# Mutating an antibody Fv against an AIG2-like domain

The target was a gamma-glutamylcyclotransferase AIG2-like domain-containing protein from Cytophagales, possibly one domain of a longer chain.

Target sequence: MEYLFVYGTLLSTFPENPFRLFLEKNTQFVGEAFTYGKLFLVDYYPGLIPNNHHENHKVFGEIVNFNGSLDILAYLDEYEDFNSNDISNSLYIRELKECFLLENNKSFNCHTYIYNKNVDNLKFLTNGRFILR

Starting antibody Fv: VH: QVQLQESGPGLVKPSETLSLTCTVSGGLKSRQTWSWIRQPPGKGLEWIGYILVTGIASYNPSLRSRVTISVDTSKNQFSLKLSSVTAADTAVYYCARGDREGHRLISGFDIWGQGTMVTVSS VL: DIQMTQSPSSLSASVGDRVTITCQASQDIYNLLNWYQQKPGKAPKLLIYDADKLQTGVPSRFSGSGSGTDFTFTISSLQPEDIATYYCQQNLYSPLTFGLGTKVDIK

Co-folded model of the target and the binder:
């Protein structure tokens, strides 16, 4: 059983996204969750960056689970522009990251897409939540 | 270098299924979207839907109940089927390529086929 | 659906004139707006993407500007070969939607 944390355009609030529909057919919802990190607005989509040592920022999203099928991750890697053979040029990098359910603070090691480009000139979403207006 | 060419019958009877194929020279690439767009005579453009080489597709809600887009990577083709056609479906049908950038599924239609006129008439 | 309102619906201008077309989206689409040129009997051609970026191979007399809901397309010096209908198109929300077009003629 593997877990995925989504915090951007794959959230359940984006039903028009066909990759979200793909997730709904191939995963089960576990719960609303957070992970530690900073959230930036890249353009009309967000990027998660790790906290510095002294920072306690949170990024909020959803955990889903799926049977350990690599086919699901291969589809998501294409959507997120992650190429394991060319990490430096990837838009996002997929890593395992500890994520916590809002309901009970139970933790899971979740596949998470970490933004892999410079954020110096991007808007910091201080509440850690992505909402497309 | 990349060229798109629509093919299929130019005349379809009412209530039947319109079926078109787009052949892509240079091949179907995974970072691109493959769209159908139509234009009724003397009118504007209507996006019908797109497909990815993975088979994941998105359709205009106004047509979703009648439309299917499919892909055959072995033939470098993607196709359109529109069921239960009426005279309102008479249009020039274009296939078009779109690029993805980040989480944009279509950043713009940068290559178009020449278009094929489909008339719905008895 | 996002409505795209173009103005004017048609115009006539002389060779060398500056031509301006506007496009208004029914809600905020950031800079995710494209401009296409369609000559009679031909497929549309992408000219401008992301509001202000010139597609490769497109003459520099074409330009775009704007963000949010209000966008402008400009031909700095109209040429005879620019007779066409011009369309804006938003690419943020599904379904992707086009403006109704602006027909540009030479007088």
């Amino acid at each position: 059983m593997e877990y995925l944390f989504v915090y951007g355009t794959l959230l359940s609030t984006f039903p028009e996204n066909p990759f979200r529909l793909f997730l709904e057919k191939n995963t089960q919802f576990v719960g609303e969750a957070f992970t530690y990190g900073k959230l930036f607005l890249v353009d009309y989509y967000p990027g998660l960056i790790p906290n510095n040592h002294h920072e306690n920022h949170k990024v909020f999203g959803e955990i889903v689970n799926f049977n350990g099928s690599l086919d699901i991750l291969a589809y998501l890697d294409e959507y997120e522009d992650f190429n394991s053979n060319d990490i430096s040029n990837s838009l996002y990098i997929r890593e395992l990251k500890e994520c916590f359910l809002l309901e009970n603070n139970k933790s899971f090691n979740c596949h998470t897409y970490i933004y892999n480009k410079n954020v110096d000139n991007l808007k910091f979403l201080t509440n850690g939540r992505f909402i497309l207006r | 270098q990349v060229q798109l060419q629509e093919s299929g019958p130019g005349l379809v009877k009412p209530s039947e299924t319109l079926s078109l194929t787009c052949t892509v020279s240079g091949g179907l690439k995974s970072r691109q979207t493959w769209s159908w767009i139509r234009q009724p005579p003397g009118k504007g453009l209507e996006w019908i839907g797109y497909i990815l080489v993975t088979g994941i597709a998105s359709y205009n809600p106004s047509l979703r109940s009648r439309v299917t887009i499919s892909v055959d990577t072995s033939k470098n083709q993607f196709s359109l089927k529109l069921s239960s056609v009426t005279a309102a479906d008479t249009a020039v049908y274009y296939c078009a390529r779109g690029d993805r950038e980040g989480h944009r599924l279509i950043s713009g239609f940068d290559i178009w086929g020449q278009g094929t006129m489909v008339t719905v008439s008895s | 659906d996002i409505q795209m309102t173009q103005s004017p619906s048609s115009l006539s201008a002389s060779v060398g004139d500056r031509v301006t077309i506007t496009c208004q989206a029914s809600q905020d689409i950031y800079n995710l707006l494209n401009w296409y040129q369609q000559k009679p009997g031909k497929a549309p051609k992408l000219l401008i993407y992301d509001a202000d970026k010139l597609q490769t191979g497109v003459p520099s007399r074409f330009s775009g500007s704007g963000s949010g809901t209000d966008f402008t397309f400009t031909i700095s010096s109209l040429q005879p070969e620019d007779i066409a209908t011009y369309y804006c198109q938003q690419n943020l929300y599904s379904p992707l939607t086009f403006g109704l077009g602006t027909k540009v003629d030479i007088k």

The site combined a hydrophobic helical patch (Pro18, Phe19, Phe22 and Tyr75), an acidic stretch from Glu78 to Asp81, and loops bearing Tyr44, Tyr45 and Leu132. Binder residues carry H: or L: for the heavy or light chain, numbered sequentially along each rather than by an antibody scheme; target residues have no prefix.

All structures and binding outcomes here were computed, and none was measured. Each candidate was made from the best design so far, the reference, and compared with it.

## H:Ile56Ser

In CDR-H2, H:Ile56 packed against Pro18, Phe19, Phe22 and Tyr75. I read the prediction for H:Ile56Ser as a loss for binding, so the starting design remained the reference. The candidate had no reliable pose to inspect, but a small polar serine would probably have left that hydrophobic patch poorly covered.

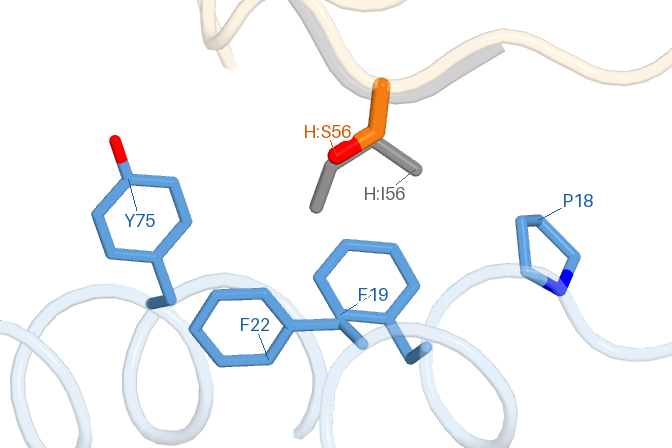
H:Ile56Ser laid onto the reference pose near Pro18, Phe19, Phe22 and Tyr75, with the old side chain gray, the new one orange and target residues blue. Throughout, dashed lines are the polar contacts of just the one model drawn; only those that persist from model to model count as bonds in the text.

## H:Ser58Phe

Further along CDR-H2, H:Ser58 only grazed Glu16 and Pro18. With H:Ser58Phe in place, the binder was predicted to underperform the reference, and the mutation was dropped. The complex could not be modelled with confidence. My guess is that there was too little room for a phenyl ring.

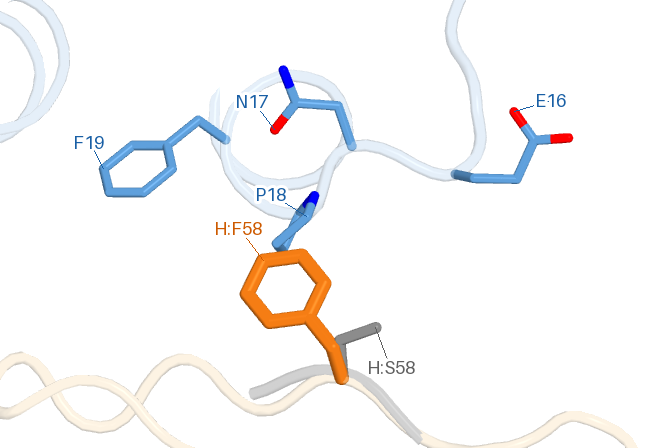
H:Ser58Phe superposed on the reference pose beside Glu16, Asn17, Pro18 and Phe19.

## L:Tyr30Thr

L:Tyr30, in CDR-L1, rested on Leu132. In the L:Tyr30Thr candidate, computed recognition of the target was essentially intact, and the reference stood. Threonine made no lasting contact, while H:Arg31 gained packing on Asp81. The ring's contact with Leu132 apparently contributed little.

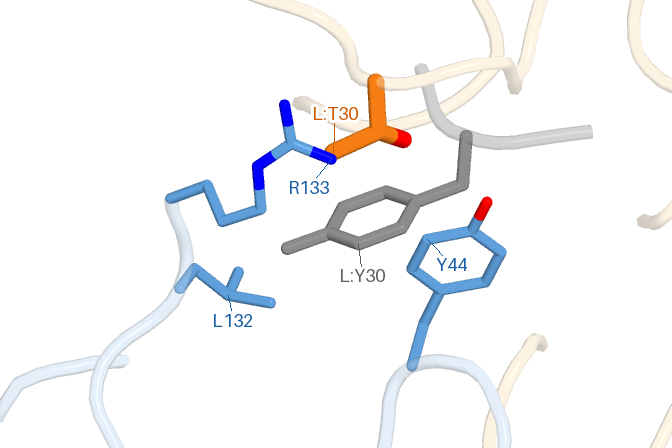
L:Tyr30Thr with Tyr44, Leu132 and Arg133.

## H:Leu105Ile

H:Leu105, in CDR-H3, lay against Pro18, Phe19 and Tyr79. H:Leu105Ile left the predicted grip about as it was and was not carried forward.

The pose shifted, however. Isoleucine packed on Phe14 and Asn17 and made a backbone hydrogen bond to Tyr44. H:Leu52 moved from Phe19 to Pro18, H:Ile56 lost Pro18 and Tyr75, and H:Thr33 and H:Arg31 picked up Pro18 and Glu78, respectively. Moving the side chain's branch point seems to have traded one arrangement for a comparable one.

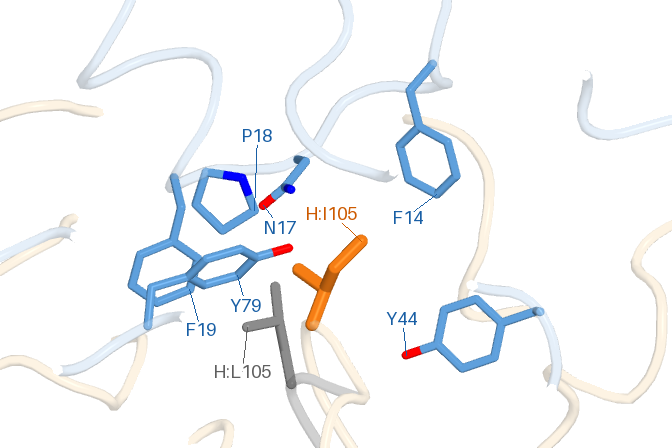
H:Leu105Ile among Phe14, Asn17, Pro18, Phe19, Tyr44 and Tyr79.

## L:Tyr93Arg

In CDR-L3, L:Tyr93 packed on Leu132 and hydrogen-bonded to the Arg133 backbone. Predicted binding went upward with L:Tyr93Arg, and this candidate became the reference.

Arginine gave up those contacts for a salt bridge with Glu16, which probably drove the gain. Elsewhere, H:Arg31 gained packing on Asp81 and H:His103 on Thr9, although H:Glu101 came close to the like charge of Asp43.

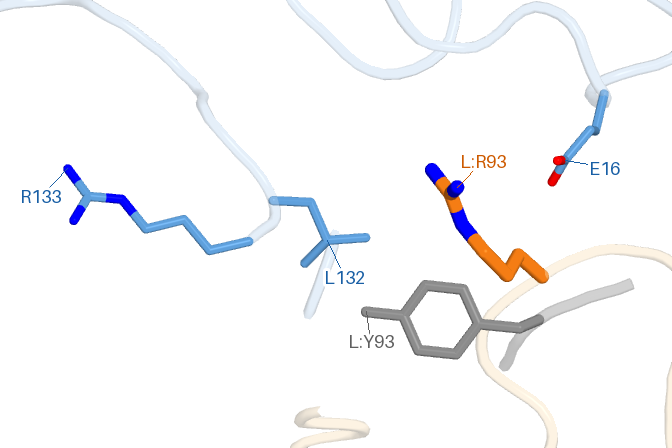
L:Tyr93Arg with Glu16, Leu132 and Arg133.

## H:Gly102Asn

H:Gly102, in CDR-H3, lightly brushed Tyr45, Tyr79 and Leu91. The predicted call on H:Gly102Asn was reduced binding, so glycine stayed.

Asparagine only skimmed Tyr45, and the pose moved. H:Ser30 gained a hydrogen bond to Glu78, H:Leu52 slid from Phe19 to Pro18, H:Ile56 exchanged Pro18 for Lys25, and H:Arg31 lost its packing on Asp81. The loop may have needed glycine's small size or backbone freedom to seat properly.

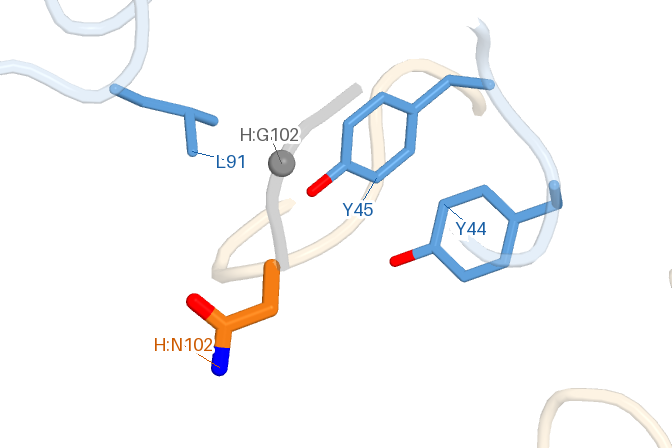
H:Gly102Asn near Tyr44, Tyr45 and Leu91.

## L:Tyr30Ile

In the current reference, L:Tyr30 packed on Leu132 and Arg133 and hydrogen-bonded to the Arg133 backbone. As I see it, L:Tyr30Ile made no real difference to predicted binding, and it was not kept. Isoleucine made only glancing contact with Arg133. As with threonine, this suggested that the tyrosine's contacts were dispensable.

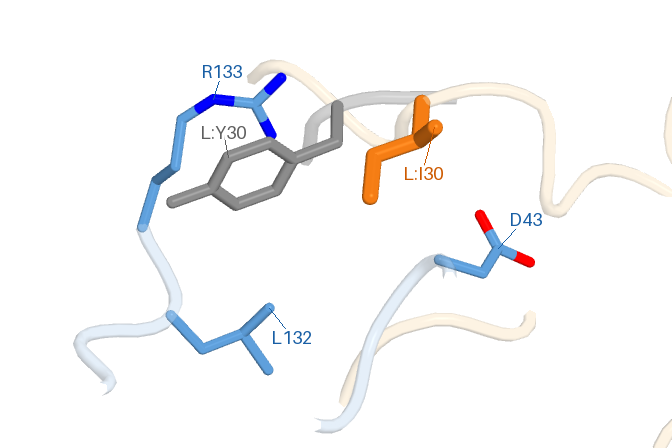
L:Tyr30Ile with Asp43, Leu132 and Arg133.

## L:Ser94Gly

L:Ser94, in CDR-L3, packed against Glu16. Carrying L:Ser94Gly, the binder appeared in the prediction to fall short of the reference, which was retained. No dependable pose emerged. Glycine may have made the loop too flexible, right beside L:Arg93.

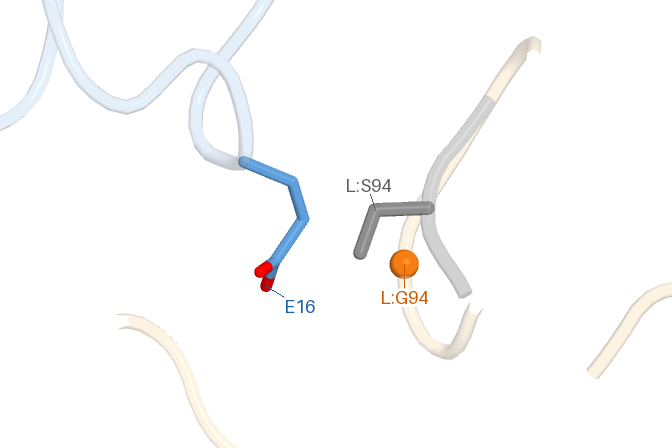
L:Ser94Gly beside Glu16.

## H:Thr54Asn

H:Thr54, in CDR-H2, packed on Tyr75. In the H:Thr54Asn candidate, predicted recognition was far better, and it became the reference.

Asparagine also packed on Tyr75, so the contacts did not explain so large a gain. It readily adopts turn conformations that threonine disfavors and may have suited the loop better, but that is conjecture.

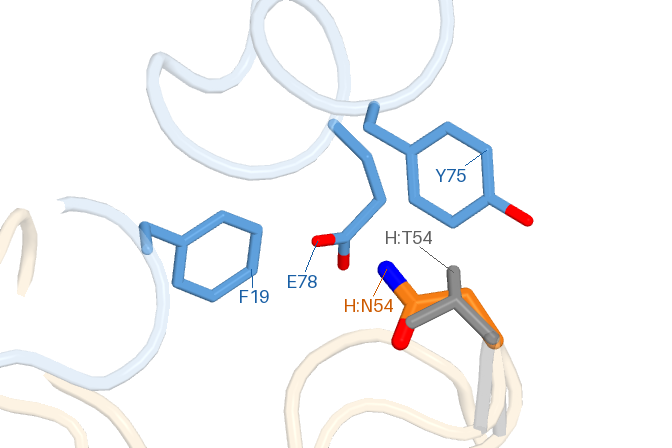
H:Thr54Asn with Phe19, Tyr75 and Glu78.

## H:His103Pro

H:His103, in CDR-H3, hydrogen-bonded to Thr9 and Glu80 and packed on Thr9, Tyr45, Tyr79 and Tyr92. H:His103Pro loosened the modelled grip and was set aside.

Proline kept the tyrosine packing and made a backbone hydrogen bond to Tyr79, but the bonds to Thr9 and Glu80 were gone. H:Arg104 also lost its salt bridge to Asp43, while gaining packing on Tyr44, and H:Ser30 met Glu78. The pocket apparently called for histidine's polar ring nitrogens as well as its bulk.

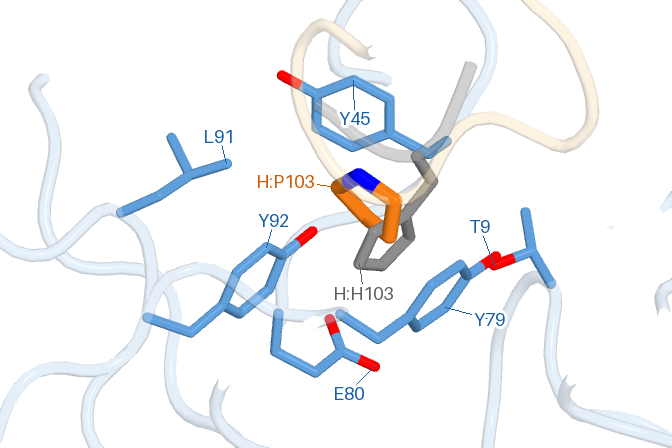
H:His103Pro among Thr9, Tyr45, Tyr79, Glu80, Leu91 and Tyr92.

## H:Arg100Trp

H:Arg100, also in CDR-H3, formed a salt bridge with Glu78. With H:Arg100Trp, the direction of computed binding was upward, and the mutation entered the reference.

Tryptophan packed on Phe19, Glu78 and Tyr79. H:Arg31 lost its own salt bridge to Glu78 but gained hydrogen bonds involving backbone atoms with Glu78 and Tyr79, and H:Asn54 now hydrogen-bonded to Glu78. Covering aromatic surface was probably worth more than the ion pair, especially as Glu78 found other partners.

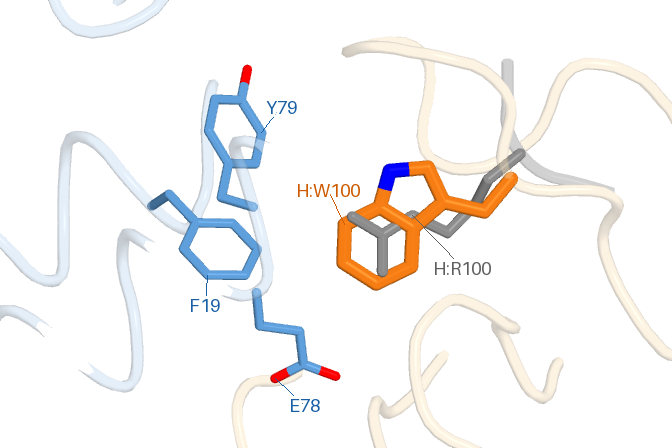
H:Arg100Trp with Phe19, Glu78 and Tyr79.

## H:Gly102His

H:Gly102 still sat in slight contact with Tyr45, Tyr79 and Leu91. H:Gly102His was predicted to reduce binding sharply, and the reference was unchanged.

Histidine packed on Tyr45 and Leu91 and made a backbone hydrogen bond to Tyr44, and H:His103 gained packing on Glu80. However, H:His103 lost its packing on Thr9, and H:Arg31 lost its hydrogen bonds to Glu78 and Tyr79. As with asparagine, a side chain here seemed to disturb contacts elsewhere, at a cost that local packing did not repay.

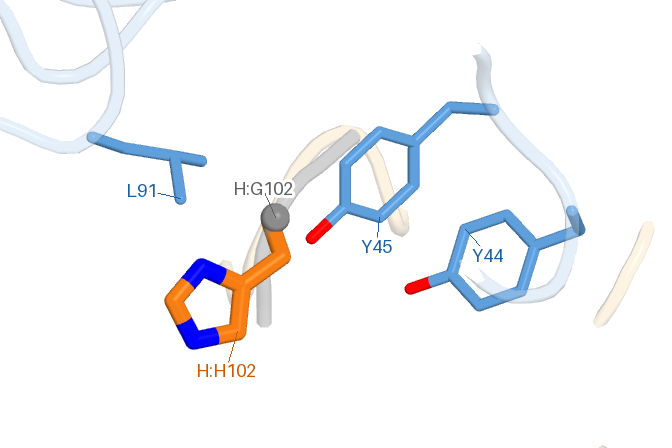
H:Gly102His near Tyr44, Tyr45 and Leu91.

## H:Arg104Glu

H:Arg104, in CDR-H3, made a salt bridge with Asp43. To my eye, the prediction for H:Arg104Glu was a heavy loss for binding, and arginine stayed. The pose was too uncertain to read, but reversing the charge would presumably have turned attraction to Asp43 into repulsion.

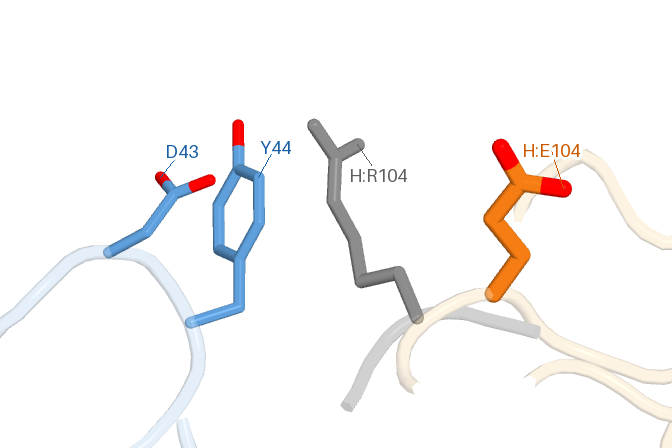
H:Arg104Glu with Asp43 and Tyr44.

## L:Ser94Pro

By now, L:Ser94 made only marginal contact with Glu16. With L:Ser94Pro, the binder was expected to roughly match the reference, and the mutation was not adopted. Proline touched Glu16 just as lightly. Since proline was tolerated and glycine was not, backbone restraint probably mattered more than the serine hydroxyl.

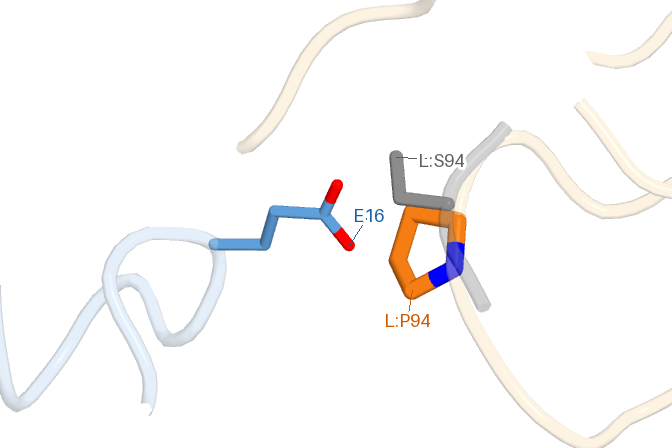
L:Ser94Pro beside Glu16.

## L:Asn31Lys

L:Asn31, in CDR-L1, packed on Tyr44 and hydrogen-bonded to it. In the L:Asn31Lys candidate, modelled recognition was better, making it the new reference.

Lysine made a backbone hydrogen bond to Tyr44 without the packing, and H:Arg31 lost a backbone hydrogen bond to Glu78. These changes did not account for the gain. Positive charge may have helped in the acidic neighborhood of Asp43, though no salt bridge appeared.

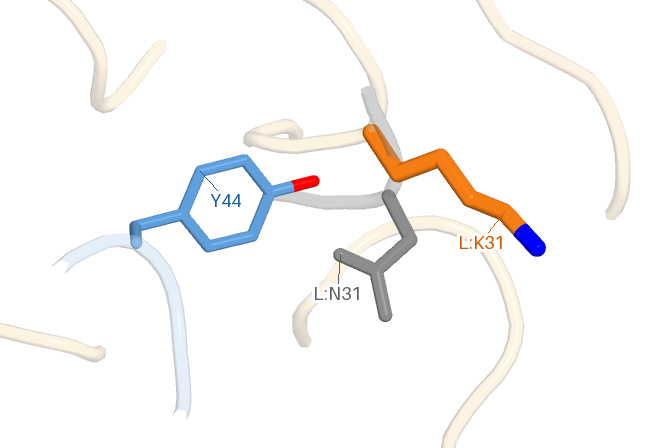
L:Asn31Lys beside Tyr44.

## H:Leu105Phe

H:Leu105 still packed on Pro18, Phe19 and Tyr79. H:Leu105Phe greatly loosened the predicted grip and was discarded.

Phenylalanine found no stable contact, H:Arg31 lost its hydrogen bonds to the Glu78 and Tyr79 backbone, and H:His103 lost its packing on Thr9. Given that isoleucine had been accommodated through a shift in pose, the larger, rigid ring was probably too much for this space.

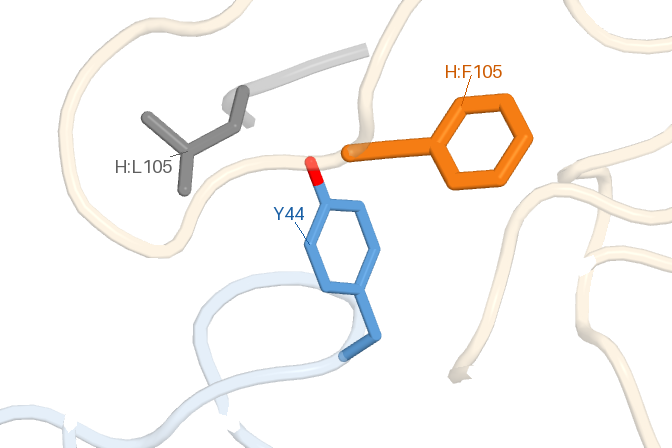
H:Leu105Phe near Tyr44, with the reference binder laid onto the new pose.

## The final design

The best design carried L:Tyr93Arg, H:Thr54Asn, H:Arg100Trp and L:Asn31Lys. It was predicted to bind far better than the starting Fv, with a confidently modelled interface.

Final sequence: VH: QVQLQESGPGLVKPSETLSLTCTVSGGLKSRQTWSWIRQPPGKGLEWIGYILVNGIASYNPSLRSRVTISVDTSKNQFSLKLSSVTAADTAVYYCARGDWEGHRLISGFDIWGQGTMVTVSS VL: DIQMTQSPSSLSASVGDRVTITCQASQDIYKLLNWYQQKPGKAPKLLIYDADKLQTGVPSRFSGSGSGTDFTFTISSLQPEDIATYYCQQNLRSPLTFGLGTKVDIK

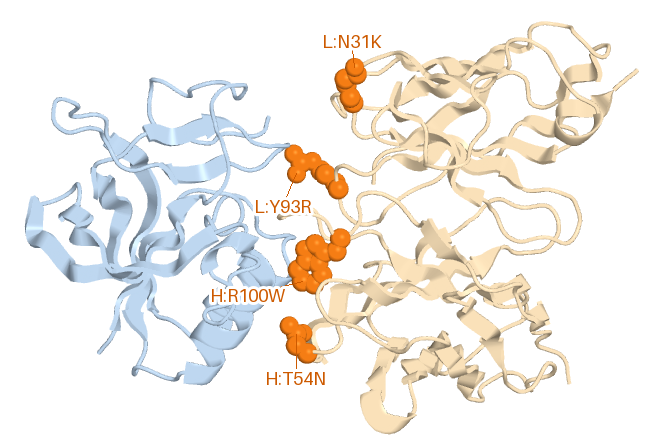
The whole final complex, with the target pale blue, the binder pale orange and the side chains that differ from the start as orange spheres.

## What this target wants from a binder

The predictions favored hydrophobic cover for the helical patch: H:Ile56 over Pro18, Phe19, Phe22 and Tyr75, a leucine-sized aliphatic residue at H:105, and tryptophan at H:100 against Phe19 and Tyr79. H:Tyr50 and H:Leu52 added packing but were never varied. Asparagine at H:54, beside Tyr75 and Glu78, gave the largest predicted gain, for unclear reasons.

Among the polar contacts, they favored histidine at H:103 for Thr9 and Glu80, and arginine at H:104 for Asp43. H:Arg31, also never varied, held the Glu78 to Asp81 stretch. Positive residues were preferred at L:93 and L:31, although the L:Arg93 salt bridge to Glu16 was not evident in the final model. L:30 tolerated smaller side chains, and L:94 accepted serine or proline.

The predictions argued against replacing H:Gly102, placing phenylalanine at H:58 or H:105, and using serine at H:56, proline at H:103, glycine at L:94 or an acid at H:104. Overall, they favored snug hydrophobic packing and complementary charge that left the surrounding heavy-chain contacts in place.